# Single edits to a nanobody against a Facklamia bacteriocin transport accessory protein

Target, bacteriocin transport accessory protein from Facklamia: MTTENEFLQIAEASFQAVDAEQAQALLDKKAGDLIFVARETCPYCRKFIKRLAKTTEEHSIPVYFLHSQVDDPAQSEATQALRDRYDLKTVPSLIYQDQEGVHTVSDSSMKPEDILAFLNR

Starting nanobody, numbered sequentially along its chain: EVQLVESGGGLVQPGGSLRLSCAASGFTSHALTMSWVRQAPGKGLEWVATIYIYLNRTDYVDSVKGRFTISRDNAKKSLYLQMNSLRAEDTAVYYCARGGEYLRYLDYRGQGTLVTVSS

This is the structural model for those sequences.
């Protein structure tokens, strides 16, 4: 069972943490940079993070982590604004933007092949 | 390349205090967690304390609760460990690390700083 603390440590070790401004900049580049939106207090996020980390590491896919809830009110508001902008109603969510548009999914049950299919890889 | 430089160790008597510092640089992303760990002579690595930078939260191993305080200066991006009421069993090389209490995920690369608590 992945605990809240273990979730944060996996996110630290496997992903590149970003704030909302950085996440928006990644999306604006339209380079397909993958953003994982999640929080440690979500049981589905805790179940999904190990599968995500393993799959993306095995395929050398960089993952940026947007912490969906943090203590700072301004950062929490900015993150919520980004989530509203892209209709990310639940966590965990995956989002990237490429030349074909914005791609999102909010499905913690995705298996490795589903994750890779979402990334069109 | 990530660089972690610990300082502030030394020789103190039981009941004394020390403040350890860690200068961290070269991270390609914002750190979510930073920790102090220690290794006493002839012993394995022991987790001491973690700060969760964006959650306004700290955790400590039971043996140091109430005596040690982990903190971070956001402007300097420096990590600190204030150690009060030091005991002989606190004698160790102290390392700062990116990560939390799960030692297998910790990334510690510095030389550490030696704290000796002795009469």
């Amino acid at each position: 069972m992945t605990t809240e603390n273990e979730f944060l440590q996996i996110a630290e070790a496997s992903f590149q943490a970003v704030d909302a401004e950085q996440a928006q900049a990644l999306l604006d580049k339209k380079a397909g940079d993958l953003i994982f939106v999640a929080r440690e207090t979500c049981p589905y996020c805790r179940k999904f993070i190990k599968r995500l980390a393993k799959t993306t590491e095995e395929h050398s896919i960089p993952v940026y982590f947007l912490h969906s809830q943090v203590d700072d009110p301004a950062q929490s508001e900015a993150t919520q604004a980004l989530r509203d902008r892209y209709d990310l109603k639940t966590v965990p969510s995956l989002i990237y933007q490429d030349q074909e548009g914005v791609h999102t999914v909010s499905d913690s049950s995705m298996k490795p092949e589903d994750i890779l299919a979402f990334l069109n890889r | 390349e990530v660089q972690l430089v610990e300082s502030g160790g030394g020789l103190v008597q039981p009941g004394g205090s020390l403040r350890l510092s860690c200068a961290a640089s070269g991270f390609t992303s914002h750190a979510l967690t930073m920790s102090w760990v220690r290794q006493a002579p002839g012993k394995g690595l022991e987790w001491v304390a973690t700060i969760y930078i964006y959650l306004n939260r700290t955790d400590y191993v039971d043996s140091v609760k109430g005596r040690f305080t982990i903190s971070r200066d956001n402007a300097k991006k420096s990590l600190y460990l204030q150690m009060n009421s030091l005991r002989a069993e606190d004698t160790a090389v102290y390392y700062c690390a990116r990560g939390g209490e799960y030692l297998r995920y910790l990334d510690y690369r510095g030389q550490g700083t030696l704290v000796t608590v002795s009469s």

All structures and binding outcomes described here were predicted by computation rather than measured.

## Y102A

With Y102A, in CDR3, predicted binding suffered greatly against the starting design, which served as the baseline. Y102 had lain against target N5, E6 and Q9, hydrogen bonding to T3 and, through its backbone, to Q9. The alanine candidate could not be placed reliably, probably because a methyl group could not cover the helix surface left bare by the ring.

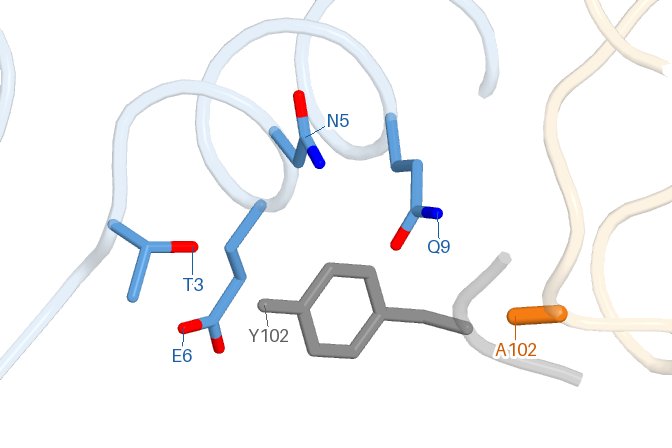
Y102A beside target T3, N5, E6 and Q9, with the old side chain gray, the new one orange and target residues blue. In every panel, a dashed line is a polar contact in that particular model; the description keeps to bonds found in a majority of the models.

## E101P

E101P, also in CDR3, made the nanobody a much poorer binder in the prediction. The glutamate had hydrogen bonded to target N5, and with proline no dependable complex emerged. Proline removes the polar group and constrains the backbone, and either effect could have been responsible.

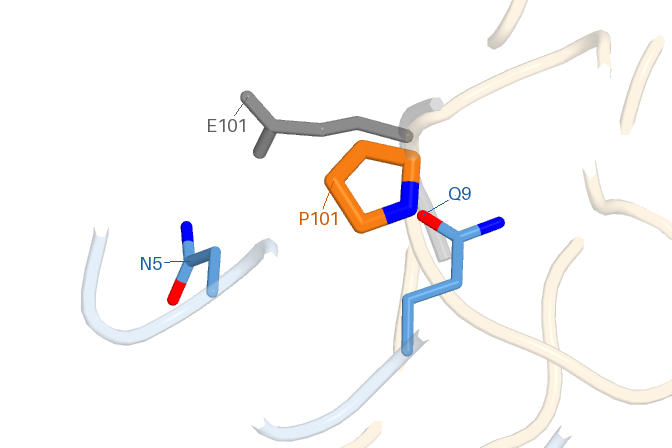
E101P laid onto the baseline pose, with target N5 and Q9.

## R98I

As for R98I, the candidate was predicted to bind far worse. In CDR3, R98 had rested against target E12 and formed a salt bridge with it. Isoleucine, shorter and uncharged, gave no trustworthy binding arrangement, suggesting that hydrocarbon bulk was a poor substitute for a charge partner.

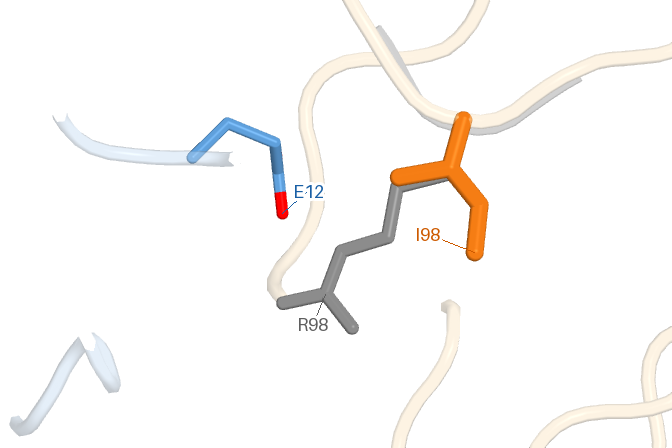
R98I overlaid on the baseline pose, with target E12.

## R98D

Within the binder, R98D sharply decreased the computed affinity. The position of the nanobody again became uncertain. Aspartate could not preserve the salt bridge to target E12 and might have repelled it, although the isoleucine result suggested that losing arginine was damaging enough without repulsion.

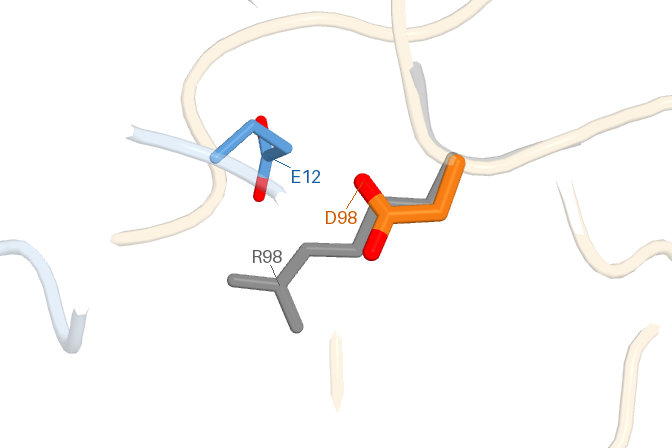
R98D superimposed on the baseline pose, near target E12.

## Y54V

The Y54V mutant was expected to bind less avidly than the baseline. This CDR2 tyrosine had leaned on V70 in a target loop and shared a backbone-to-backbone hydrogen bond with D71. Valine could in principle keep such a bond, so the lost ring was a plausible cause, but the modelled complex was too uncertain to tell.

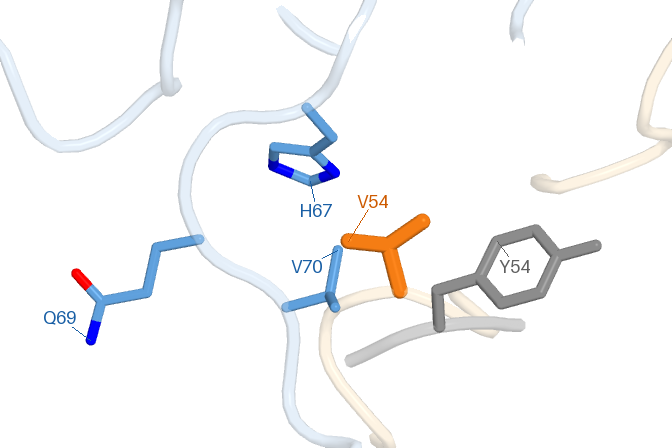
Y54V laid onto the baseline pose, with target H67, Q69 and V70.

## L55I

The binder bearing L55I, in CDR2, was predicted to engage the target more tightly and became the baseline. Leucine had sat against target H67, whereas isoleucine only grazed L8, E40, H67, Q69 and D71. Elsewhere, binder T33 gained contact with target L8, and binder E101 a hydrogen bond to Q9. Binder R104 lost its salt bridge to target E6 but also its proximity to the like-charged K50. The benefit may therefore have come from a resettling of the wider interface.

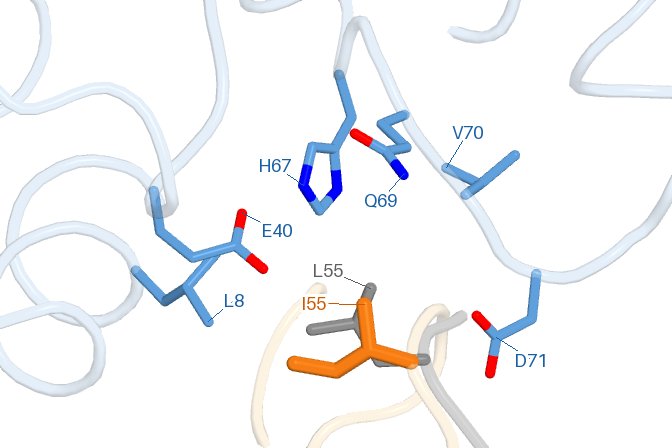
L55I among target L8, E40, H67, Q69, V70 and D71.

## Y102W

In the case of Y102W, modelled binding suffered severely. No reliable arrangement replaced the tyrosine's contacts with target T3, N5, E6 and Q9. Tryptophan is aromatic but larger, and lacks the hydroxyl. Taken with the alanine result, this suggested a site suited to tyrosine's particular size and polar tip.

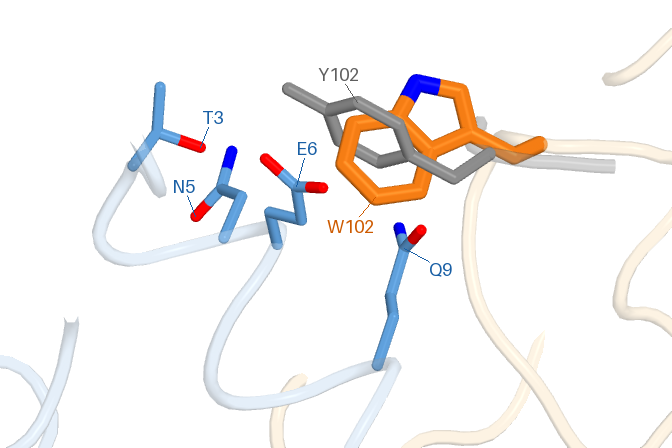
Y102W beside target T3, N5, E6 and Q9.

## D59N

D59N, in CDR2, made predicted binding much weaker. Aspartate had hydrogen bonded to target N5, and the asparagine candidate found no well-defined position. Because these side chains are nearly the same size, the likely difference was the charged carboxylate, a stronger acceptor for the target's amide.

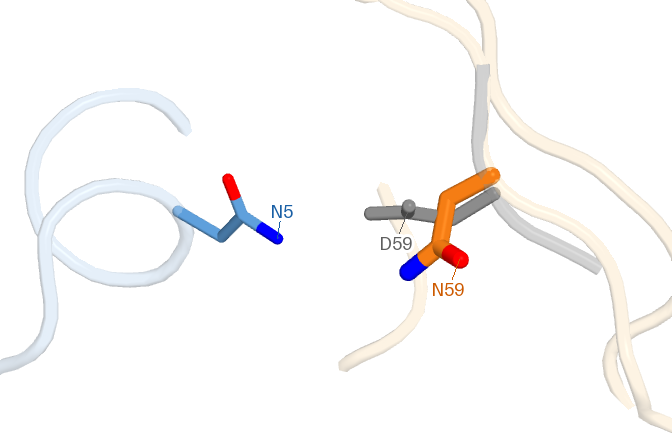
D59N next to target N5.

## E101Y

As for E101Y, the binder ended up far weaker in the prediction. In this baseline E101 hydrogen bonded to target N5 and Q9, while the tyrosine's contacts could not be established. Tyrosine does not constrain the backbone as proline does, so their shared outcome pointed to a need for the glutamate itself.

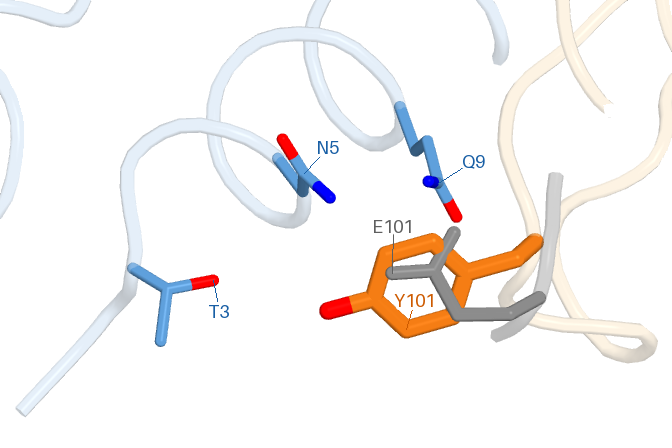
E101Y overlaid on the baseline pose, with target T3, N5 and Q9.

## A31E

Within CDR1, the A31E edit greatly lowered the expected affinity. Alanine had only brushed target E12, and glutamate left the complex poorly defined. A longer, negative side chain beside that acidic residue could have caused crowding or repulsion. Even a position making little contact may restrict what fits there.

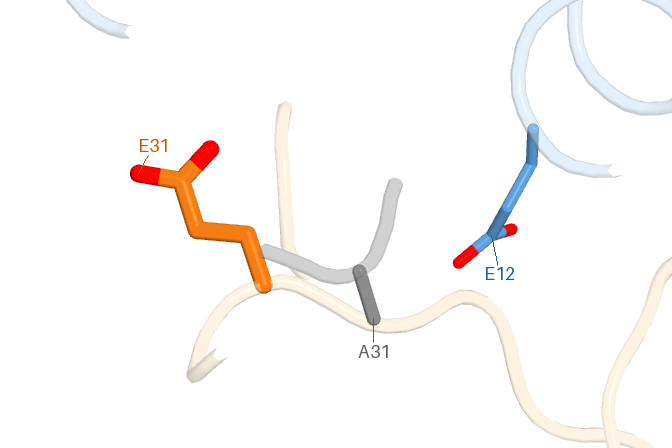
A31E next to target E12.

## Y52F

The Y52F mutant was predicted to bind much less avidly than the baseline. Y52, in CDR2, had hydrogen bonded to target N5 and Q9 while lying against N5 and L8. Phenylalanine removed only the hydroxyl, yet no dependable placement remained, implying that the bonds to these target amides mattered greatly.

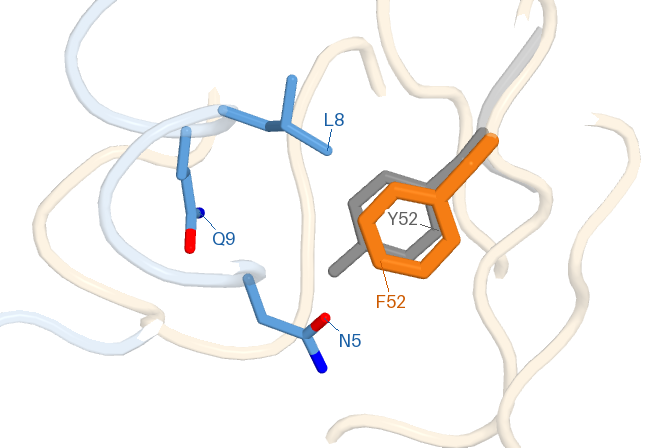
Y52F with target N5, L8 and Q9.

## H30N

The binder bearing H30N, in CDR1, engaged the target more tightly in the model, and the edit joined L55I in the baseline. Histidine had only skimmed target Q16, A17 and Q22. Asparagine settled against A17 and hydrogen bonded to Q22, while the backbone of binder G100 gained a bond to target Q9. The compact amide apparently fitted this loop and the adjoining helix better than the ring had.

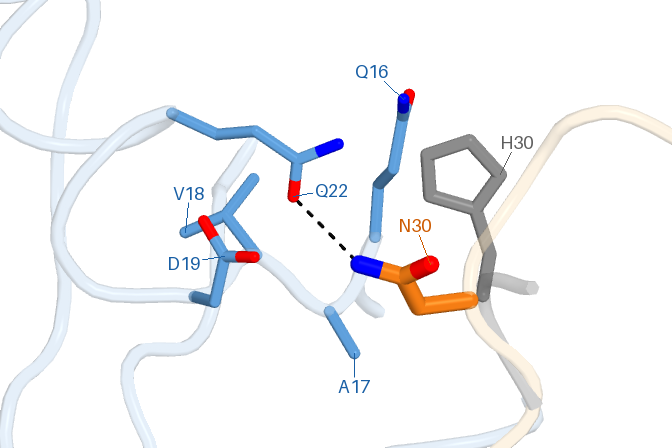
H30N beside target Q16, A17, V18, D19 and Q22.

## Y52Q

With Y52Q, computed binding fell far below the baseline. The tyrosine's contacts with target N5, L8 and Q9 gave way to an uncertain complex. Glutamine can form hydrogen bonds, but its flexible chain presumably could not reproduce a hydroxyl held in place by a broad, rigid ring.

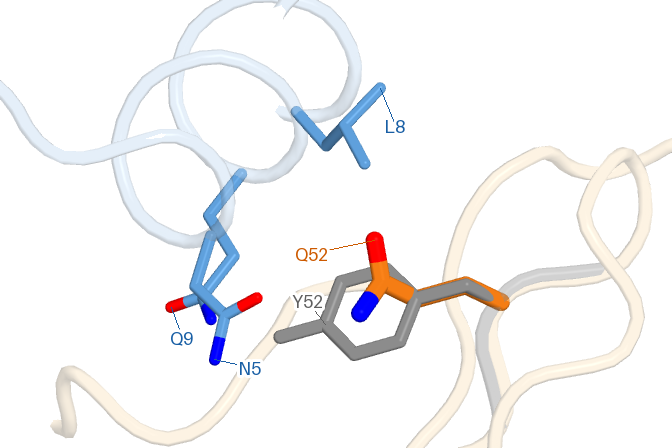
Y52Q superimposed on the baseline pose, with target N5, L8 and Q9.

## Y52V

Y52V made the candidate bind far worse in the prediction. Valine kept contact with target L8 but lost N5 and Q9. Binder N56 and D59 lost their hydrogen bonds to target D71 and N5, respectively, and binder R98 its close fit against E12. New contacts from binder T33 to target E12 and binder Y54 to target H67 evidently did not compensate. Position 52 seemed to require ring and hydroxyl together.

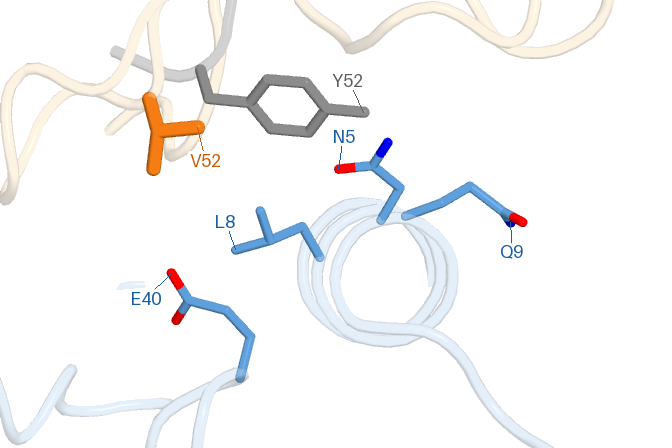
Y52V with target N5, L8, Q9 and E40.

## D107A

As for D107A, in CDR3, the binder ended up with better predicted binding, and the edit was carried forward with L55I and H30N. Aspartate had made no persistent target contact, and alanine only lightly met target E12 and A13. Binder S29 gained contact with target Q16, and binder N30 a backbone-to-backbone hydrogen bond with A17, although the E101 side chain lost its bond to target Q9. Removing a negative charge near target E12 may have helped, since alanine's own contacts explained little.

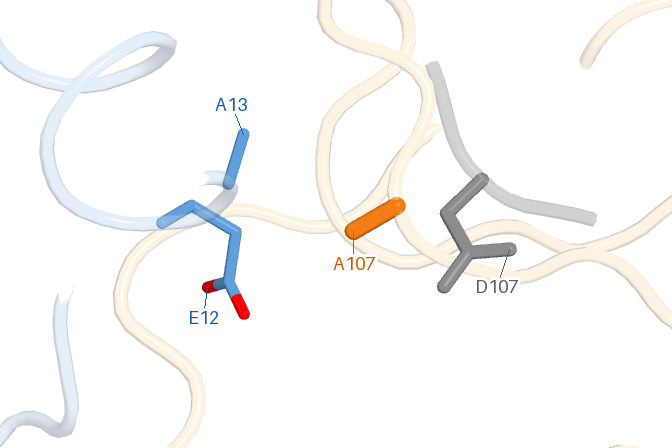
D107A near target E12 and A13.

## T33S

Within CDR1, T33S strongly decreased the modelled affinity. Threonine had fitted against target Q9 and E12, hydrogen bonding to Q9 and, through its backbone, to E12. Serine kept the backbone bond, but its hydroxyl bonded to E12 instead and the snug contacts vanished. Binder N30 lost its backbone bond to target A17, while binder N56 and Y105 gained contacts with target D71 and A13, respectively. Threonine's methyl group probably both filled space and oriented the hydroxyl.

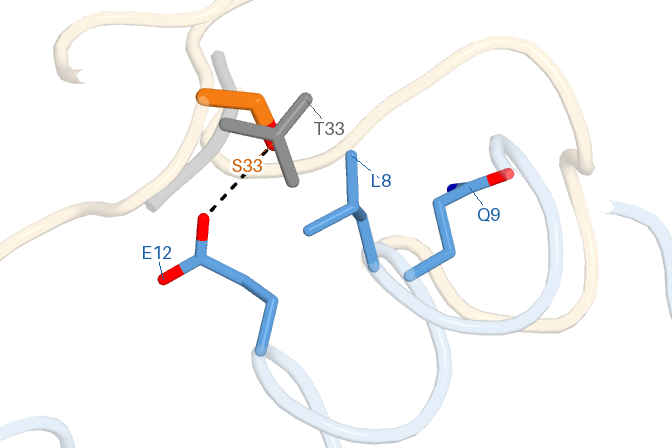
T33S with target L8, Q9 and E12.

## Y105G

The Y105G mutant was expected to bind far less avidly than the baseline. This CDR3 tyrosine had covered target E6, Q9 and I10 and hydrogen bonded to E6, whereas glycine made no lasting contact. Binder N30, G100 and E101 also lost hydrogen bonds, although binder I55 moved against target L8 and E40. The ring appeared to steady the interface well beyond its own patch.

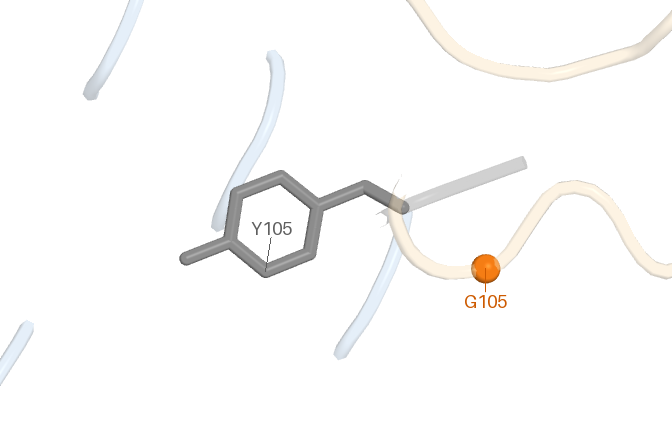
Y105G with the old binder laid onto the new pose and no target residue close enough to be drawn.

## E101P on the updated baseline

The binder bearing E101P, now alongside H30N, L55I and D107A, was predicted to engage the target much less tightly than the baseline. E101 had hydrogen bonded to target N5, and both rested on Q9 and bonded to it through the backbone. Proline, which lacks the carboxylate and the backbone amide hydrogen, again yielded no reliable complex. The accumulated edits had apparently not made this glutamate dispensable.

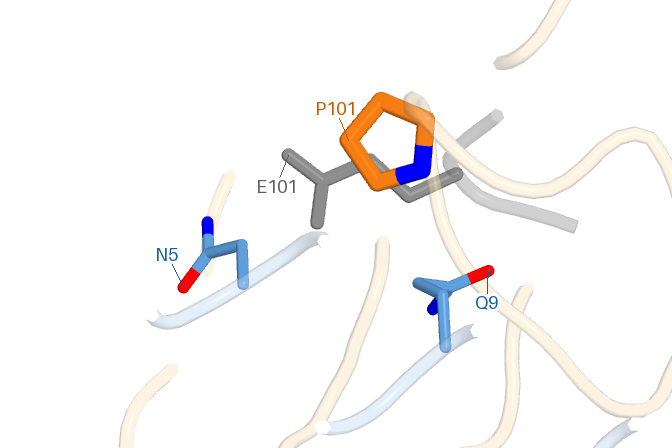
E101P laid onto the updated baseline's pose, with target N5 and Q9.

## Y105R

In the case of Y105R, predicted binding suffered heavily. Arginine lay against target A13 in place of the tyrosine's E6, Q9 and I10, and formed no salt bridge with E6. Binder N30 lost its hold on target A17 and Q22, while binder I55 gained contact with L8. As with glycine, the likely cost was the missing phenolic ring, which a complementary charge did not replace.

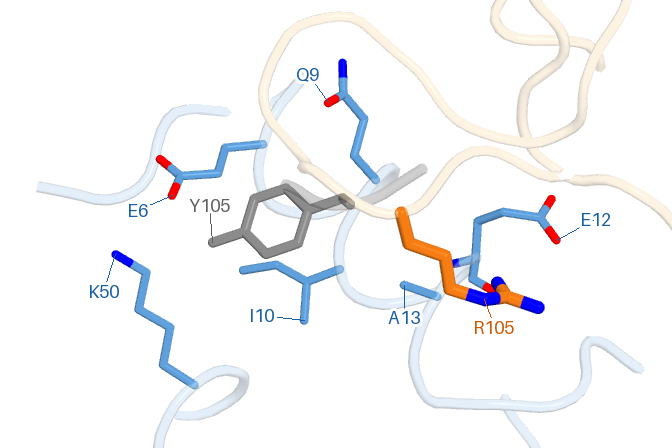
Y105R among target E6, Q9, I10, E12, A13 and K50.

## H30N, L55I and D107A together

The best design of the series carried H30N, L55I and D107A, and was predicted to bind far better than the start, with a confidently modelled interface.

Final sequence: EVQLVESGGGLVQPGGSLRLSCAASGFTSNALTMSWVRQAPGKGLEWVATIYIYINRTDYVDSVKGRFTISRDNAKKSLYLQMNSLRAEDTAVYYCARGGEYLRYLAYRGQGTLVTVSS

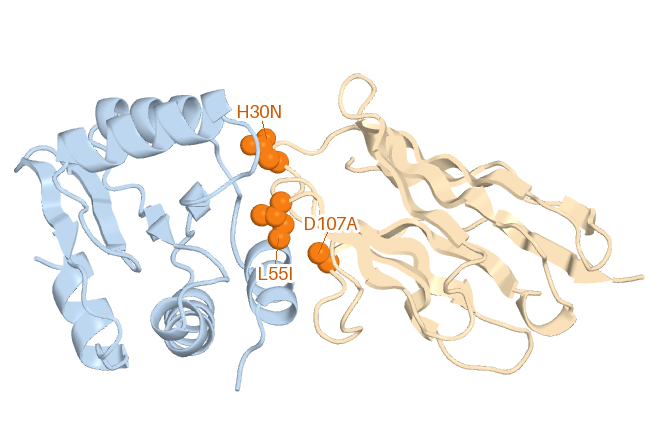
The whole final complex, with the target pale blue, the binder pale orange and the side chains changed by H30N, L55I and D107A as orange spheres.

## What the predictions favored

The interface centered on the target helix running from E4 to A13, whose amides and acids called for well-placed polar partners. The predictions favored tyrosine at binder positions 52, 102 and 105, each offering a ring to lie on the helix and a hydroxyl for hydrogen bonding. They favored the binder carboxylates D59 and E101 toward target N5, arginine at 98 opposite target E12, and threonine at 33 against target Q9 and E12.

Around this core, the preferred binder residues were a compact amide at 30 for target A17 and Q22, tyrosine over valine at 54 for target V70, isoleucine over leucine at 55, and small, neutral alanine at 31 and 107.

The predictions argued against acidic side chains near target E12, against replacing E101 with proline or tyrosine, and against trimming or enlarging the core tyrosines. Chemical similarity offered little protection: removing a hydroxyl in Y52F, a methyl in T33S or a charge in D59N each carried a large predicted cost.